The binder is a 65-residue minibinder, and its target is an AraC-family transcriptional regulator from Neorhizobium. The surface it covers is built mostly of strands, with Tyr8 to Phe12 and Phe16 to Arg20 at its center and Tyr26, Phe35, Val62, Ala68 and Ala70 around them. It is greasy and aromatic in the middle, with charge at Arg10, Glu17, Glu19 and Arg20.

Target sequence: MATISHAYHRVFDAPFEIERAFDADYLLYASAGIFVLDIGDRRWMLPPQRAALIARGTVIAVRSNGAATASSVLFGDREFEAPLPACRVFGLSDLARQMILHVMRWDTGRPSCDETANAFFRALASVAADLAAEEDETWLPKPQSPAMAVAVERMLEDLDRDLDFGSLAEASRLSERTLARKFDAELGMSFRDFRHRARMVRAKEMLLAGREPITEIGLACGFESTSSFIKAFRTFAGTTPRQYRVGKAG

Starting binder sequence: MTKEEIIKKAKEILDFFSDLSTMSAEELEKAGVNYIKVADDAVLYIEDGVYKLEYKGNLVKVKLD

Computed backbone of the complex, before any changes:
């Protein structure tokens, strides 16, 4: 039985986590709060101004560490011309954001014969597919063991500082040798490379979600100078921080 | 948090996703819902068509209704 496209807006005032597969292609927009999305060994942060498009059948853990509000769309069959990849997280244009907010009026109770709603969901699916076709550069490798989860969390809390590896190992209750082995085994990269990627992902999030000056973002990501930050970001993202902020949505 | 509060919050999490709010434990398990974590010490697992609550280190069978 084909499900019609519909939307829902939900407020949850406490931390939660649920692992599930969606029975429909799913667009998740955090209208408030931040969601964490885990698929396999990849993790996405979903702050406001970004959305996730998740293919039906994908097993995903959805988590919020605090109060969160979702503005979501479950797409009916055939709203997308080709099968979606498992997950794409992408920046929203002003148009796409307004379209998502607009469709919240059409929840599960909407009549299937509402032609205005049907046309709007088709248009939204097309806009989301175009935005999602862009490179998904914001995921981080997901730690697999509890000790590595502690290490990753600690490092992410202090990205603006040059936290030494010994201190990280101590916080994780691991030897440096064991910690280094776990970075390679669980995350597929060295501590230095993971920290660099985490800093660049954080920079992308800050550039899109906030209005901080480029200089402040560079400092928040642990760079001593704005020029070194700009160079690193251009190498990572293929564009300058300023161009990224005004981006494709502009 | 009491067991009743945990169950209520688990229902709210399921209701957060419109397609889950009316499913039985068996339907949720088939839909790939493995667990719902309500708090650090309160996790609701779905196994063998039933709900099992792990709360303060204890695991007990529960009903959501």
């Amino acid at each position: 039985m084909a499900t019609i496209s519909h939307a829902y807006h939900r407020v949850f005032d406490a931390p939660f986590e649920i692992e599930r597969a969606f029975d429909a292609d799913y667009l998740l927009y955090a209208s408030a709060g931040i969601f964490v999305l885990d698929i396999g060994d990849r993790r996405w942060m979903l702050p406001p101004q970004r959305a996730a498009l998740i293919a039906r059948g994908t097993v995903i853990a959805v988590r919020s560490n605090g109060a969160a509000t979702a503005s979501s769309v479950l797409f009916g069959d055939r709203e997308f011309e080709a099968p979606l990849p498992a997950c794409r997280v992408f920046g929203l244009s002003d148009l796409a954001r307004q379209m998502i907010l607009h469709v919240m009026r059409w929840d599960t109770g909407r009549p299937s014969c509402d032609e205005t709603a049907n046309a709007f969901f088709r248009a939204l699916a097309s806009v989301a597919a175009d935005l999602a076709a862009e490179e998904d550069e914001t995921w981080l490798p997901k730690p697999q063991s509890p000790a590595m989860a502690v290490a990753v969390e600690r490092m992410l809390e202090d990205l603006d500082r040059d936290l030494d590896f010994g201190s990280l190992a101590e916080a994780s209750r691991l030897s440096e040798r064991t910690l280094a082995r776990k970075f390679d085994a669980e995350l597929g990269m060295s501590f230095r490379d993971f920290r660099h990627r985490a800093r660049m992902v954080r920079a992308k999030e800050m550039l899109l979600a906030g209005r901080e000056p480029i200089t402040e973002i560079g400092l928040a990501c642990g760079f001593e100078s704005t020029s070194s930050f700009i160079k690193a970001f251009r190498t990572f993202a293929g564009t300058t921080p300023r161009q990224y902020r005004v981006g494709k949505a502009g | 948090m009491t067991k009743e509060e945990i169950i209520k919050k688990a229902k709210e999490i399921l209701d957060f996703f419109s397609d889950l709010s009316t499913m039985s434990a068996e339907e949720l398990e088939k839909a790939g819902v493995n667990y719902i974590k309500v708090a650090d010490d309160a996790v609701l697992y779905i196994e063998d068509g039933v709900y099992k609550l792990e709360y303060k280190g204890n695991l007990v069978k529960v009903k959501l209704d």

All structures and effects described here were computed by a structure prediction model, not measured, and real binding may differ.

In the starting design, the binder's first helix laid Ile13, Phe16 and Phe17 against the target's hydrophobic center. Its first strand, Asn34 to Lys37, ran along the target's Glu17 to Glu19, pairing through the backbone. Between them, the binder's Ser18 and Asp19 reached the target's His6 and Arg20. This design was the first incumbent.

## Leu14Ile and Val33Phe

This mutant carried two replacements, Leu14Ile in the first helix and Val33Phe in the loop before the first strand. Scored as a pair, they were predicted to be strongly detrimental, and the incumbent stayed. Leu14 had made only slight contact with the target's Ile18, whereas Val33 had rested on the target's Ile18 and Arg20. The prediction no longer placed the binder with confidence. Phenylalanine's bulk at 33 may have been too much for that spot, though the pair was not separated.

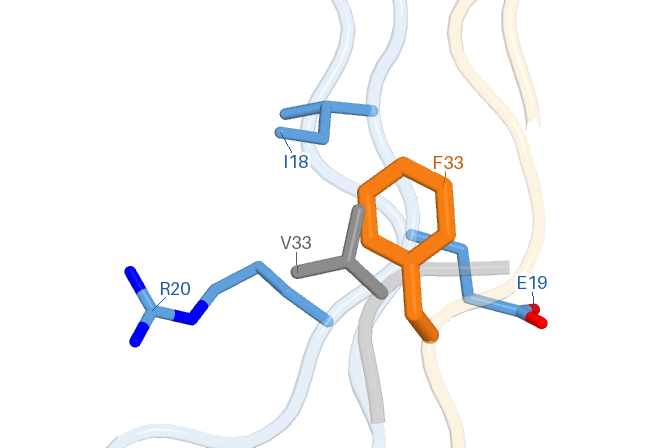
Val33Phe near the target's Ile18, Glu19 and Arg20, with the old side chain in gray, the new one in orange and the target's residues in blue. These views use one predicted model apiece and draw its polar contacts as dashes; the text follows the consensus of the predictions, so the two can differ.

## Phe16Ile, Asn34Met and Lys37Ile

The next mutant combined Phe16Ile in the helix with Asn34Met and Lys37Ile in the strand. Its predicted affinity, set against the incumbent, came out far behind, so nothing was kept. Phe16 had sat among the target's Arg10, Phe12, Phe16, Phe35 and Ala70; Asn34 had hydrogen-bonded to Glu19, and Lys37 had lain along Glu17. No reliable placement was predicted afterwards. A plausible reason is that an aromatic ring and two polar partners for acidic residues were all given up at once.

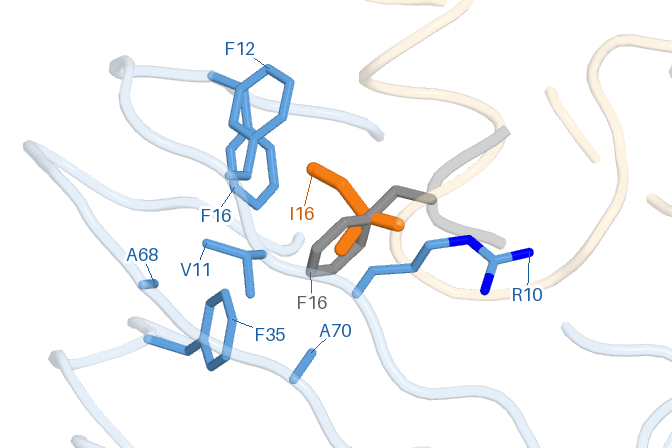
Phe16Ile among the target's Arg10, Val11, Phe12, Phe16, Phe35, Ala68 and Ala70.

## Asp15Ser, Tyr35His and Ile36His

Here Asp15Ser in the helix joined Tyr35His and Ile36His in the strand. Following these replacements, the binder was expected to bind the target more weakly, and the incumbent stood. Asp15 had given a backbone hydrogen bond to the target's Arg10. Tyr35 had hydrogen-bonded to Glu17 and paired with Glu19, while Ile36 had covered Ile18. The modelled interface lost its definition, perhaps partly because polar histidine suits the greasy contact with Ile18 poorly.

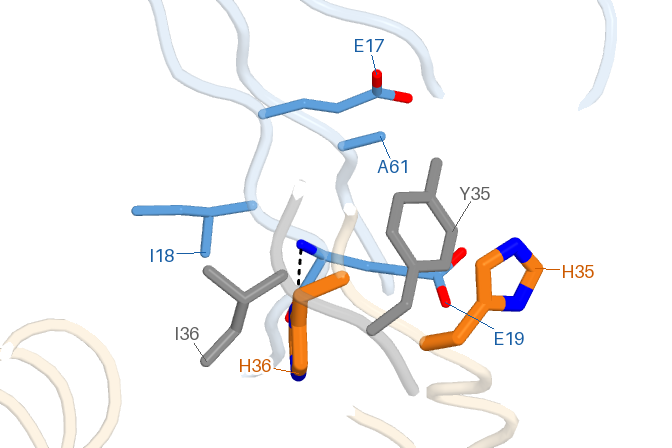
Tyr35His and Ile36His beside the target's Glu17, Ile18, Glu19 and Ala61.

## Glu12Gly, Phe17Tyr and Val33Ile

This mutant brought together Glu12Gly and Phe17Tyr in the helix and Val33Ile in the loop. Scored together, they were predicted to be strongly detrimental, and all three were dropped. Glu12 had leaned on the target's Phe12 while sitting near the like-charged Asp13. Phe17 had been buried against Ile18, Phe22 and Val62, and Val33 against Ile18 and Arg20. With no dependable pose to inspect, the likeliest inference is that tyrosine's hydroxyl was unwelcome in Phe17's hydrophobic surroundings.

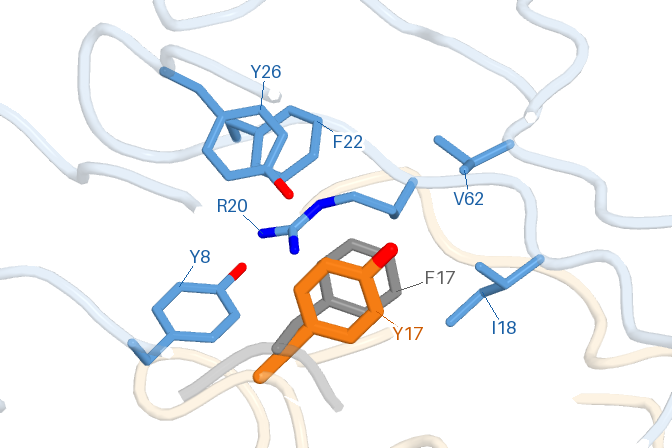
Phe17Tyr near the target's Tyr8, Ile18, Arg20, Phe22, Tyr26 and Val62.

## Leu14Gln, Phe17Ser and Ser18Val

Three neighbors at the end of the helix changed: Leu14Gln, Phe17Ser and Ser18Val. The mutant's predicted affinity, set against the incumbent, came out far behind, and the incumbent was retained. Phe17 had filled the space by the target's Ile18, Phe22 and Val62, Ser18 had hydrogen-bonded to His6 and touched Tyr8, and Leu14 had contributed little. The binding mode became uncertain. Serine is small and polar, so it probably could not replace Phe17's hydrophobic contact.

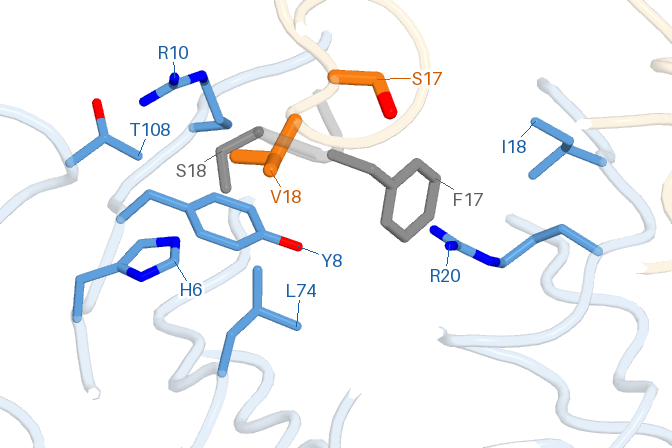
Phe17Ser and Ser18Val near the target's His6, Tyr8, Arg10, Ile18, Arg20, Leu74 and Thr108.

## Lys9Arg, Ser18Gly and Asn34Ser

This mutant held Lys9Arg in the helix, Ser18Gly in the loop and Asn34Ser in the strand. Following them, the binder was predicted to bind the target more strongly, and it became the new incumbent. Arg9 formed a salt bridge with the target's Asp13, where Lys9 had only grazed it. Gly18 gave up the hydrogen bond to His6. Ser34 kept the bond to Glu19 and added backbone pairing with it. The binder's unchanged Asp19 swapped its salt bridge from Arg20 to Arg10, and backbone pairing with Ala21 passed from Ala31 to Gly32. The new charge pair and strand pairing may have outweighed the loss at 18, but the three were never separated.

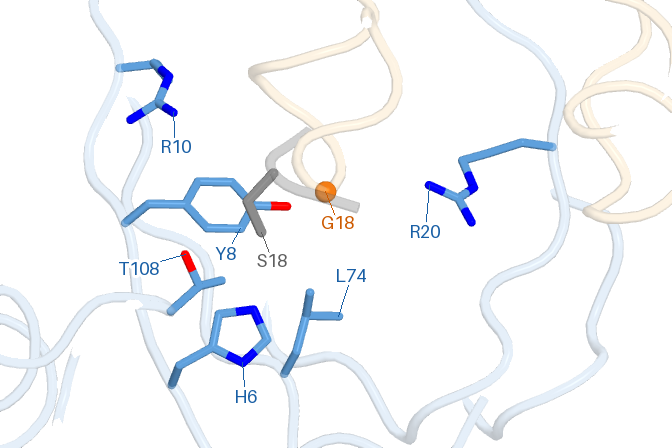
Ser18Gly near the target's His6, Tyr8, Arg10, Arg20, Leu74 and Thr108.

## Phe16Trp, Tyr35Ile and Lys37Leu

Phe16Trp in the helix was combined with Tyr35Ile and Lys37Leu in the strand. Scored against the new incumbent, the mutant was predicted to be strongly detrimental and was not carried forward. Phe16 still sat among the target's Arg10, Phe12, Phe16, Phe35 and Ala70, while Tyr35 and Lys37 lay against Glu17. The prediction gave no trustworthy arrangement. Two greasy side chains facing an acidic residue offer a reasonable explanation, and tryptophan's extra size may have added to it.

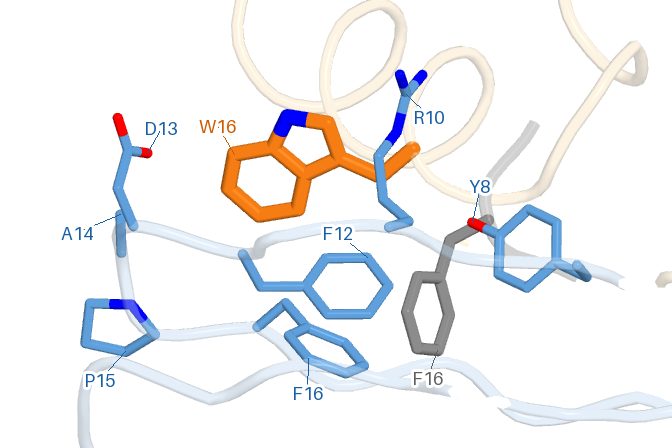
Phe16Trp near the target's Tyr8, Arg10, Phe12, Asp13, Ala14, Pro15 and Phe16.

## Gly32Phe, Tyr35His and Lys37Tyr

The replacements here were Gly32Phe in the loop, with Tyr35His and Lys37Tyr in the strand. The mutant's predicted affinity, set against the incumbent, came out far behind, and the incumbent remained. Gly32 had paired through its backbone with the target's Ala21. Tyr35 had engaged Glu17 and Glu19, and Lys37 had lain on Glu17. The pose could no longer be trusted. Losing lysine's positive charge beside Glu17 may have hurt, as may a bulky side chain at Gly32.

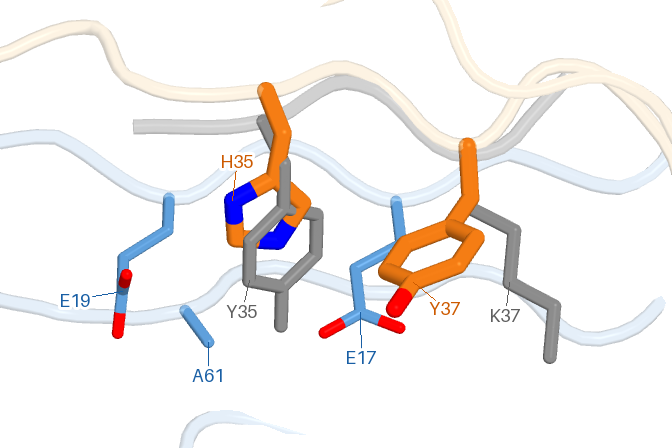
Tyr35His and Lys37Tyr beside the target's Glu17, Glu19 and Ala61.

## Arg9Met, Gly18Trp and Val38Leu

This mutant carried Arg9Met in the helix, Gly18Trp in the loop and Val38Leu at the end of the strand. Following them, the binder was expected to bind the target more weakly, so Arg9, Gly18 and Val38 stayed. Arg9 had held its salt bridge with the target's Asp13, Gly18 had skimmed Tyr8, and Val38 had only just reached Pro15. Docking was left unresolved. Methionine has no charge with which to hold Asp13, which probably accounts for part of the loss.

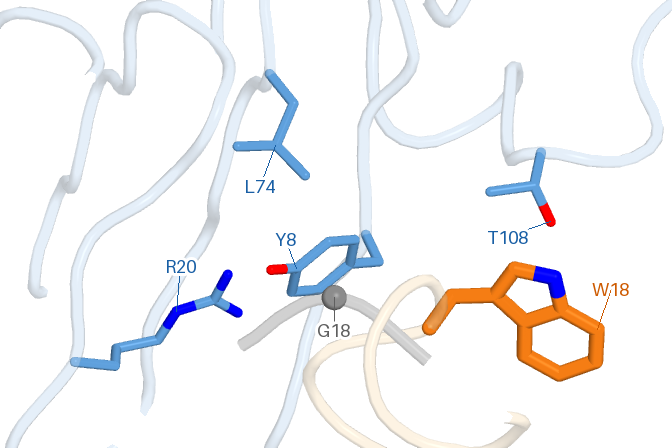
Gly18Trp near the target's Tyr8, Arg20, Leu74 and Thr108.

## Ile13Lys, Phe16Leu and Asp19Asn

Ile13Lys and Phe16Leu altered the helix, and Asp19Asn the loop. Scored together, they were predicted to be strongly detrimental, and the incumbent was unchanged. Ile13 had rested on the target's Phe12, Phe16 and Ile18, Phe16 had sat in its aromatic surroundings, and Asp19 had paired with Arg10. Afterwards the interface was not confidently defined. Placing lysine's charge among hydrophobic residues is the plainest suspect, and asparagine could not have kept the salt bridge.

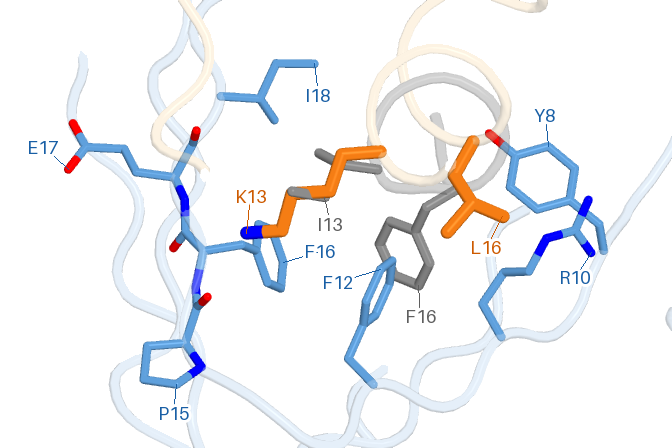
Phe16Leu and Ile13Lys near the target's Tyr8, Arg10, Phe12, Pro15, Phe16, Glu17 and Ile18.

## Phe16Tyr and Tyr35Asn

Only two positions changed in this mutant, Phe16Tyr in the helix and Tyr35Asn in the strand. Its predicted affinity, set against the incumbent, came out far behind, and neither replacement was kept. Phe16 had touched the target's Arg10, Phe12, Phe16, Phe35 and Ala70; Tyr35 had bonded to Glu17 and paired with Glu19. The prediction lost its grip on the pose. Tyrosine keeps the ring but adds a polar hydroxyl, which may not suit that largely greasy setting. Tyr35Asn could equally be to blame.

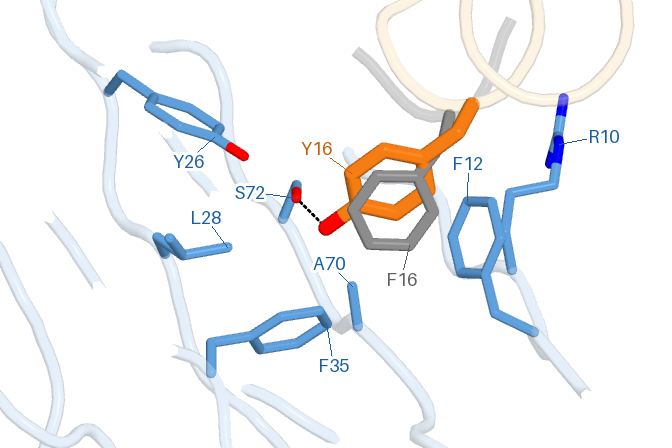
Phe16Tyr near the target's Arg10, Phe12, Tyr26, Leu28, Phe35, Ala70 and Ser72.

## Ile36Gly and Ile46Val

Ile36Gly fell in the first strand and Ile46Val in the second. Following them, the binder was predicted to bind the target much more weakly, and both were set aside. Ile36 had covered the target's Ile18, while Ile46 had made no lasting contact with the target. Nothing firm could be read from the new pose. Glycine has no side chain to cover Ile18, which makes it the likelier culprit, though the two were not tested apart.

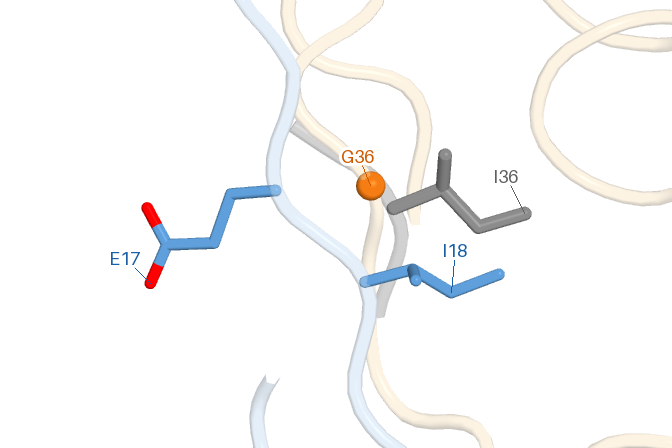
Ile36Gly beside the target's Glu17 and Ile18.

## Tyr45Phe and Lys61Glu

This mutant joined Tyr45Phe in the second strand to Lys61Glu in the fourth. Scored against the incumbent, the pair was predicted to be beneficial, and it was carried forward. Neither position touched the target steadily before or after. The only recorded shift was at the binder's Ser34, whose side chain gained a hydrogen bond to the backbone of the target's Glu19 while its packing there fell away. These contacts do not explain the gain.

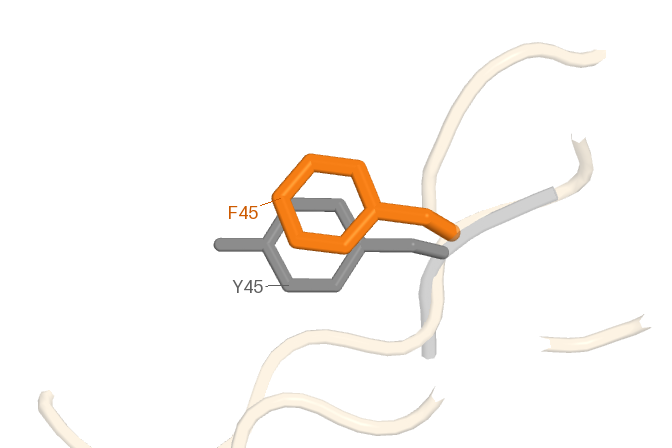
Tyr45Phe, with no target residue close enough to be drawn.

## Asp19Ser, Lys37Arg and Tyr51Leu

Asp19Ser in the loop, Lys37Arg in the first strand and Tyr51Leu in the third were introduced together. The mutant's predicted affinity, set against the incumbent, came out ahead, making it the new incumbent. Ser19 exchanged the salt bridge with the target's Arg10 for a hydrogen bond to Tyr8. Arg37 kept the backbone pairing and packing at Glu17, as expected of a residue with the same charge, and Leu51 stayed clear of the target. The binder's Phe16 gained Tyr8, His9 and Leu28 but lost Val11; Ile13 lost Phe12, and Asp15 its hydrogen bond to Arg10. With contacts both won and lost, the source of the gain is unclear.

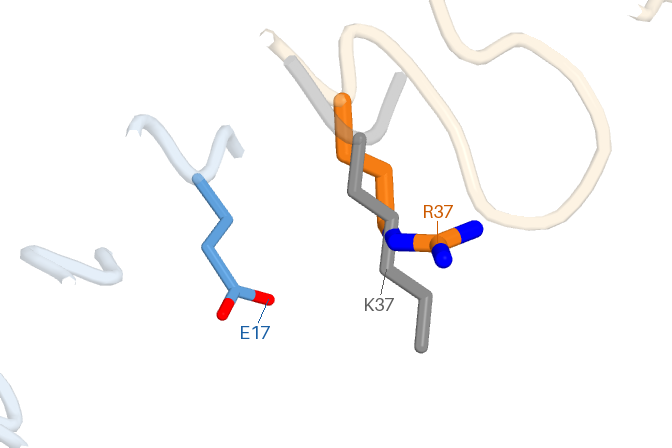
Lys37Arg beside the target's Glu17.

## Phe17Trp and Ile36Val

Phe17Trp in the helix was paired with Ile36Val in the strand. Following them, the binder was expected to bind the target more weakly, and the incumbent held. This time the pose was clear. Trp17 kept all of Phe17's contacts, including Phe16, Ile18, Phe22, Tyr26 and Val62 on the target, and added Leu28; Val36 still covered Ile18. However, the binder's Phe16 lost Tyr8, His9 and Leu28. The larger ring may have displaced its neighbor, gaining less than it cost.

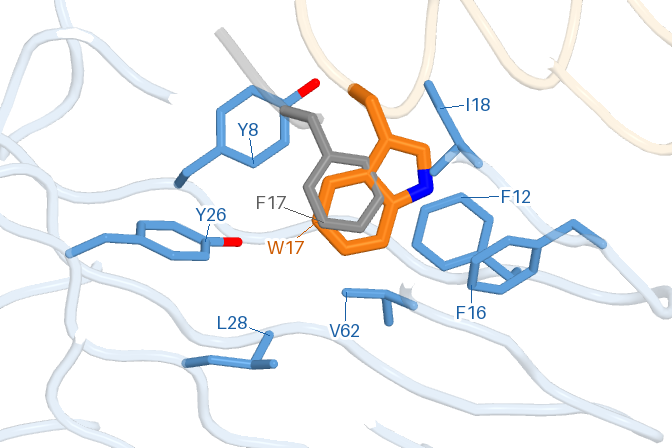
Phe17Trp near the target's Tyr8, Phe12, Phe16, Ile18, Tyr26, Leu28 and Val62.

## Leu20Ile, Tyr35Arg and Ile36Thr

This mutant contained Leu20Ile in the loop, with Tyr35Arg and Ile36Thr in the strand. Scored together, they were predicted to be strongly detrimental, and none was retained. Leu20 had only brushed the target's Arg20, but Tyr35 had bonded to Glu17 and paired with Glu19, and Ile36 had covered Ile18. The result had no settled pose. Arginine's charge might have been expected to suit the two glutamates, so threonine's weaker hydrophobic cover over Ile18 is one possible cause.

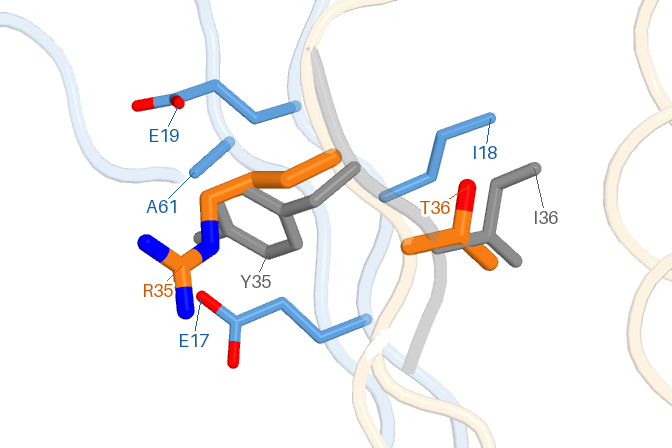
Tyr35Arg and Ile36Thr beside the target's Glu17, Ile18, Glu19 and Ala61.

## Asp15Tyr, Leu20Phe and Ala31Leu

Asp15Tyr in the first helix, Leu20Phe in the loop and Ala31Leu in the second helix were made together. The mutant's predicted affinity, set against the incumbent, came out ahead, and all three were carried forward. Tyr15 packed against the target's Arg10 and gave it a backbone hydrogen bond, where Asp15 had barely met it. Phe20 made no steady contact, and Leu31 kept the backbone hydrogen bond to Arg20. On the binder, Glu12 and Ile13 regained Phe12, while Phe16 gave up Tyr8, His9 and Leu28 and regained Val11. Tyrosine's broad ring against Arg10 may have helped, but no replacement was isolated.

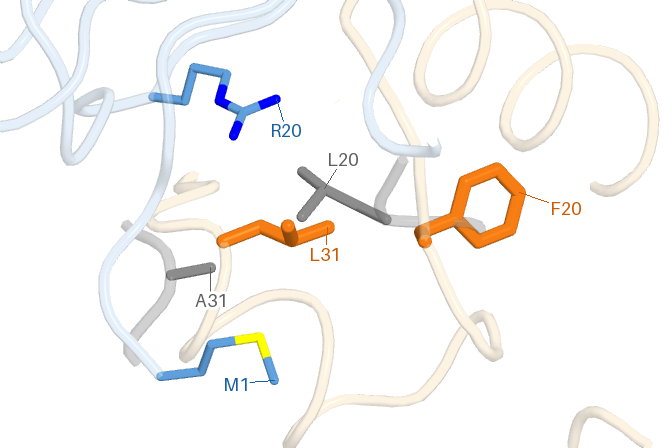
Ala31Leu and Leu20Phe near the target's Met1 and Arg20.

## Tyr15Pro, Phe16Tyr and Phe17Met

Three adjacent helix positions changed: Tyr15Pro, Phe16Tyr and Phe17Met. Following them, the binder was predicted to bind the target much more weakly, and the incumbent was kept. Tyr15 had held Arg10, Phe16 had spanned the target's Arg10 to Phe12 along with Phe16, Phe35, Ala68 and Ala70, and Phe17 had filled the space around Ile18, Phe22, Tyr26 and Val62. No convincing pose remained. Proline commonly disrupts helices, which may have disturbed all three positions.

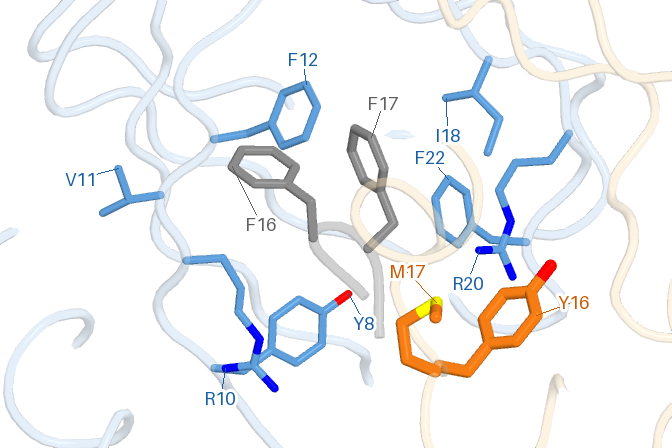
Phe16Tyr and Phe17Met near the target's Tyr8, Arg10, Val11, Phe12, Ile18, Arg20 and Phe22.

## The final design

The overall best was the mutant with Asp15Tyr, Leu20Phe and Ala31Leu, built on the earlier gains. It was predicted to bind far better than the starting design, through a confidently modelled interface.

Final binder sequence: MTKEEIIKRAKEILYFFGSFSTMSAEELEKLGVSYIRVADDAVLFIEDGVLKLEYKGNLVEVKLD

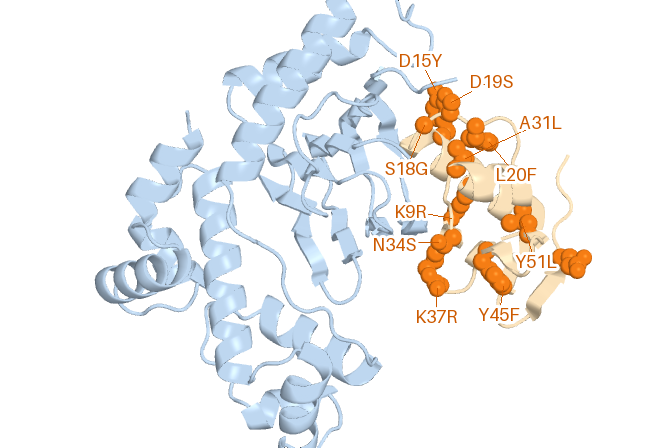
The whole final complex, with the target in pale blue, the binder in pale orange and the side chains that differ from the start as orange spheres.

## What this target wants from a binder

The predictions favor a helix that presents Ile13, Phe16 and Phe17 to the target's hydrophobic center. Phenylalanine outlasted isoleucine, leucine, tyrosine and tryptophan at 16, and tyrosine, serine, methionine and tryptophan at 17. Every one of those mutants carried other changes, so the preference is consistent rather than proven. Lysine at 13 is best avoided. At 15, tyrosine against the target's Arg10 appeared in a gain, while serine and proline appeared in losses.

Along the strand, they favor a small polar serine at 34 by Glu19, tyrosine at 35 by Glu17 and Glu19, isoleucine at 36 over Ile18, and a positive charge at 37 beside Glu17. Greasy or uncharged replacements at 37 always accompanied losses, as did every replacement of Tyr35 or Ile36, again in company. Val33 and Gly32 are also best left alone.

The loop at 18 and 19 tolerated glycine and serine, but valine or tryptophan at 18 came with losses. Finally, gains also came with changes far from the target, at 45, 51 and 61, so positions outside the interface deserve attention even when contacts cannot say why.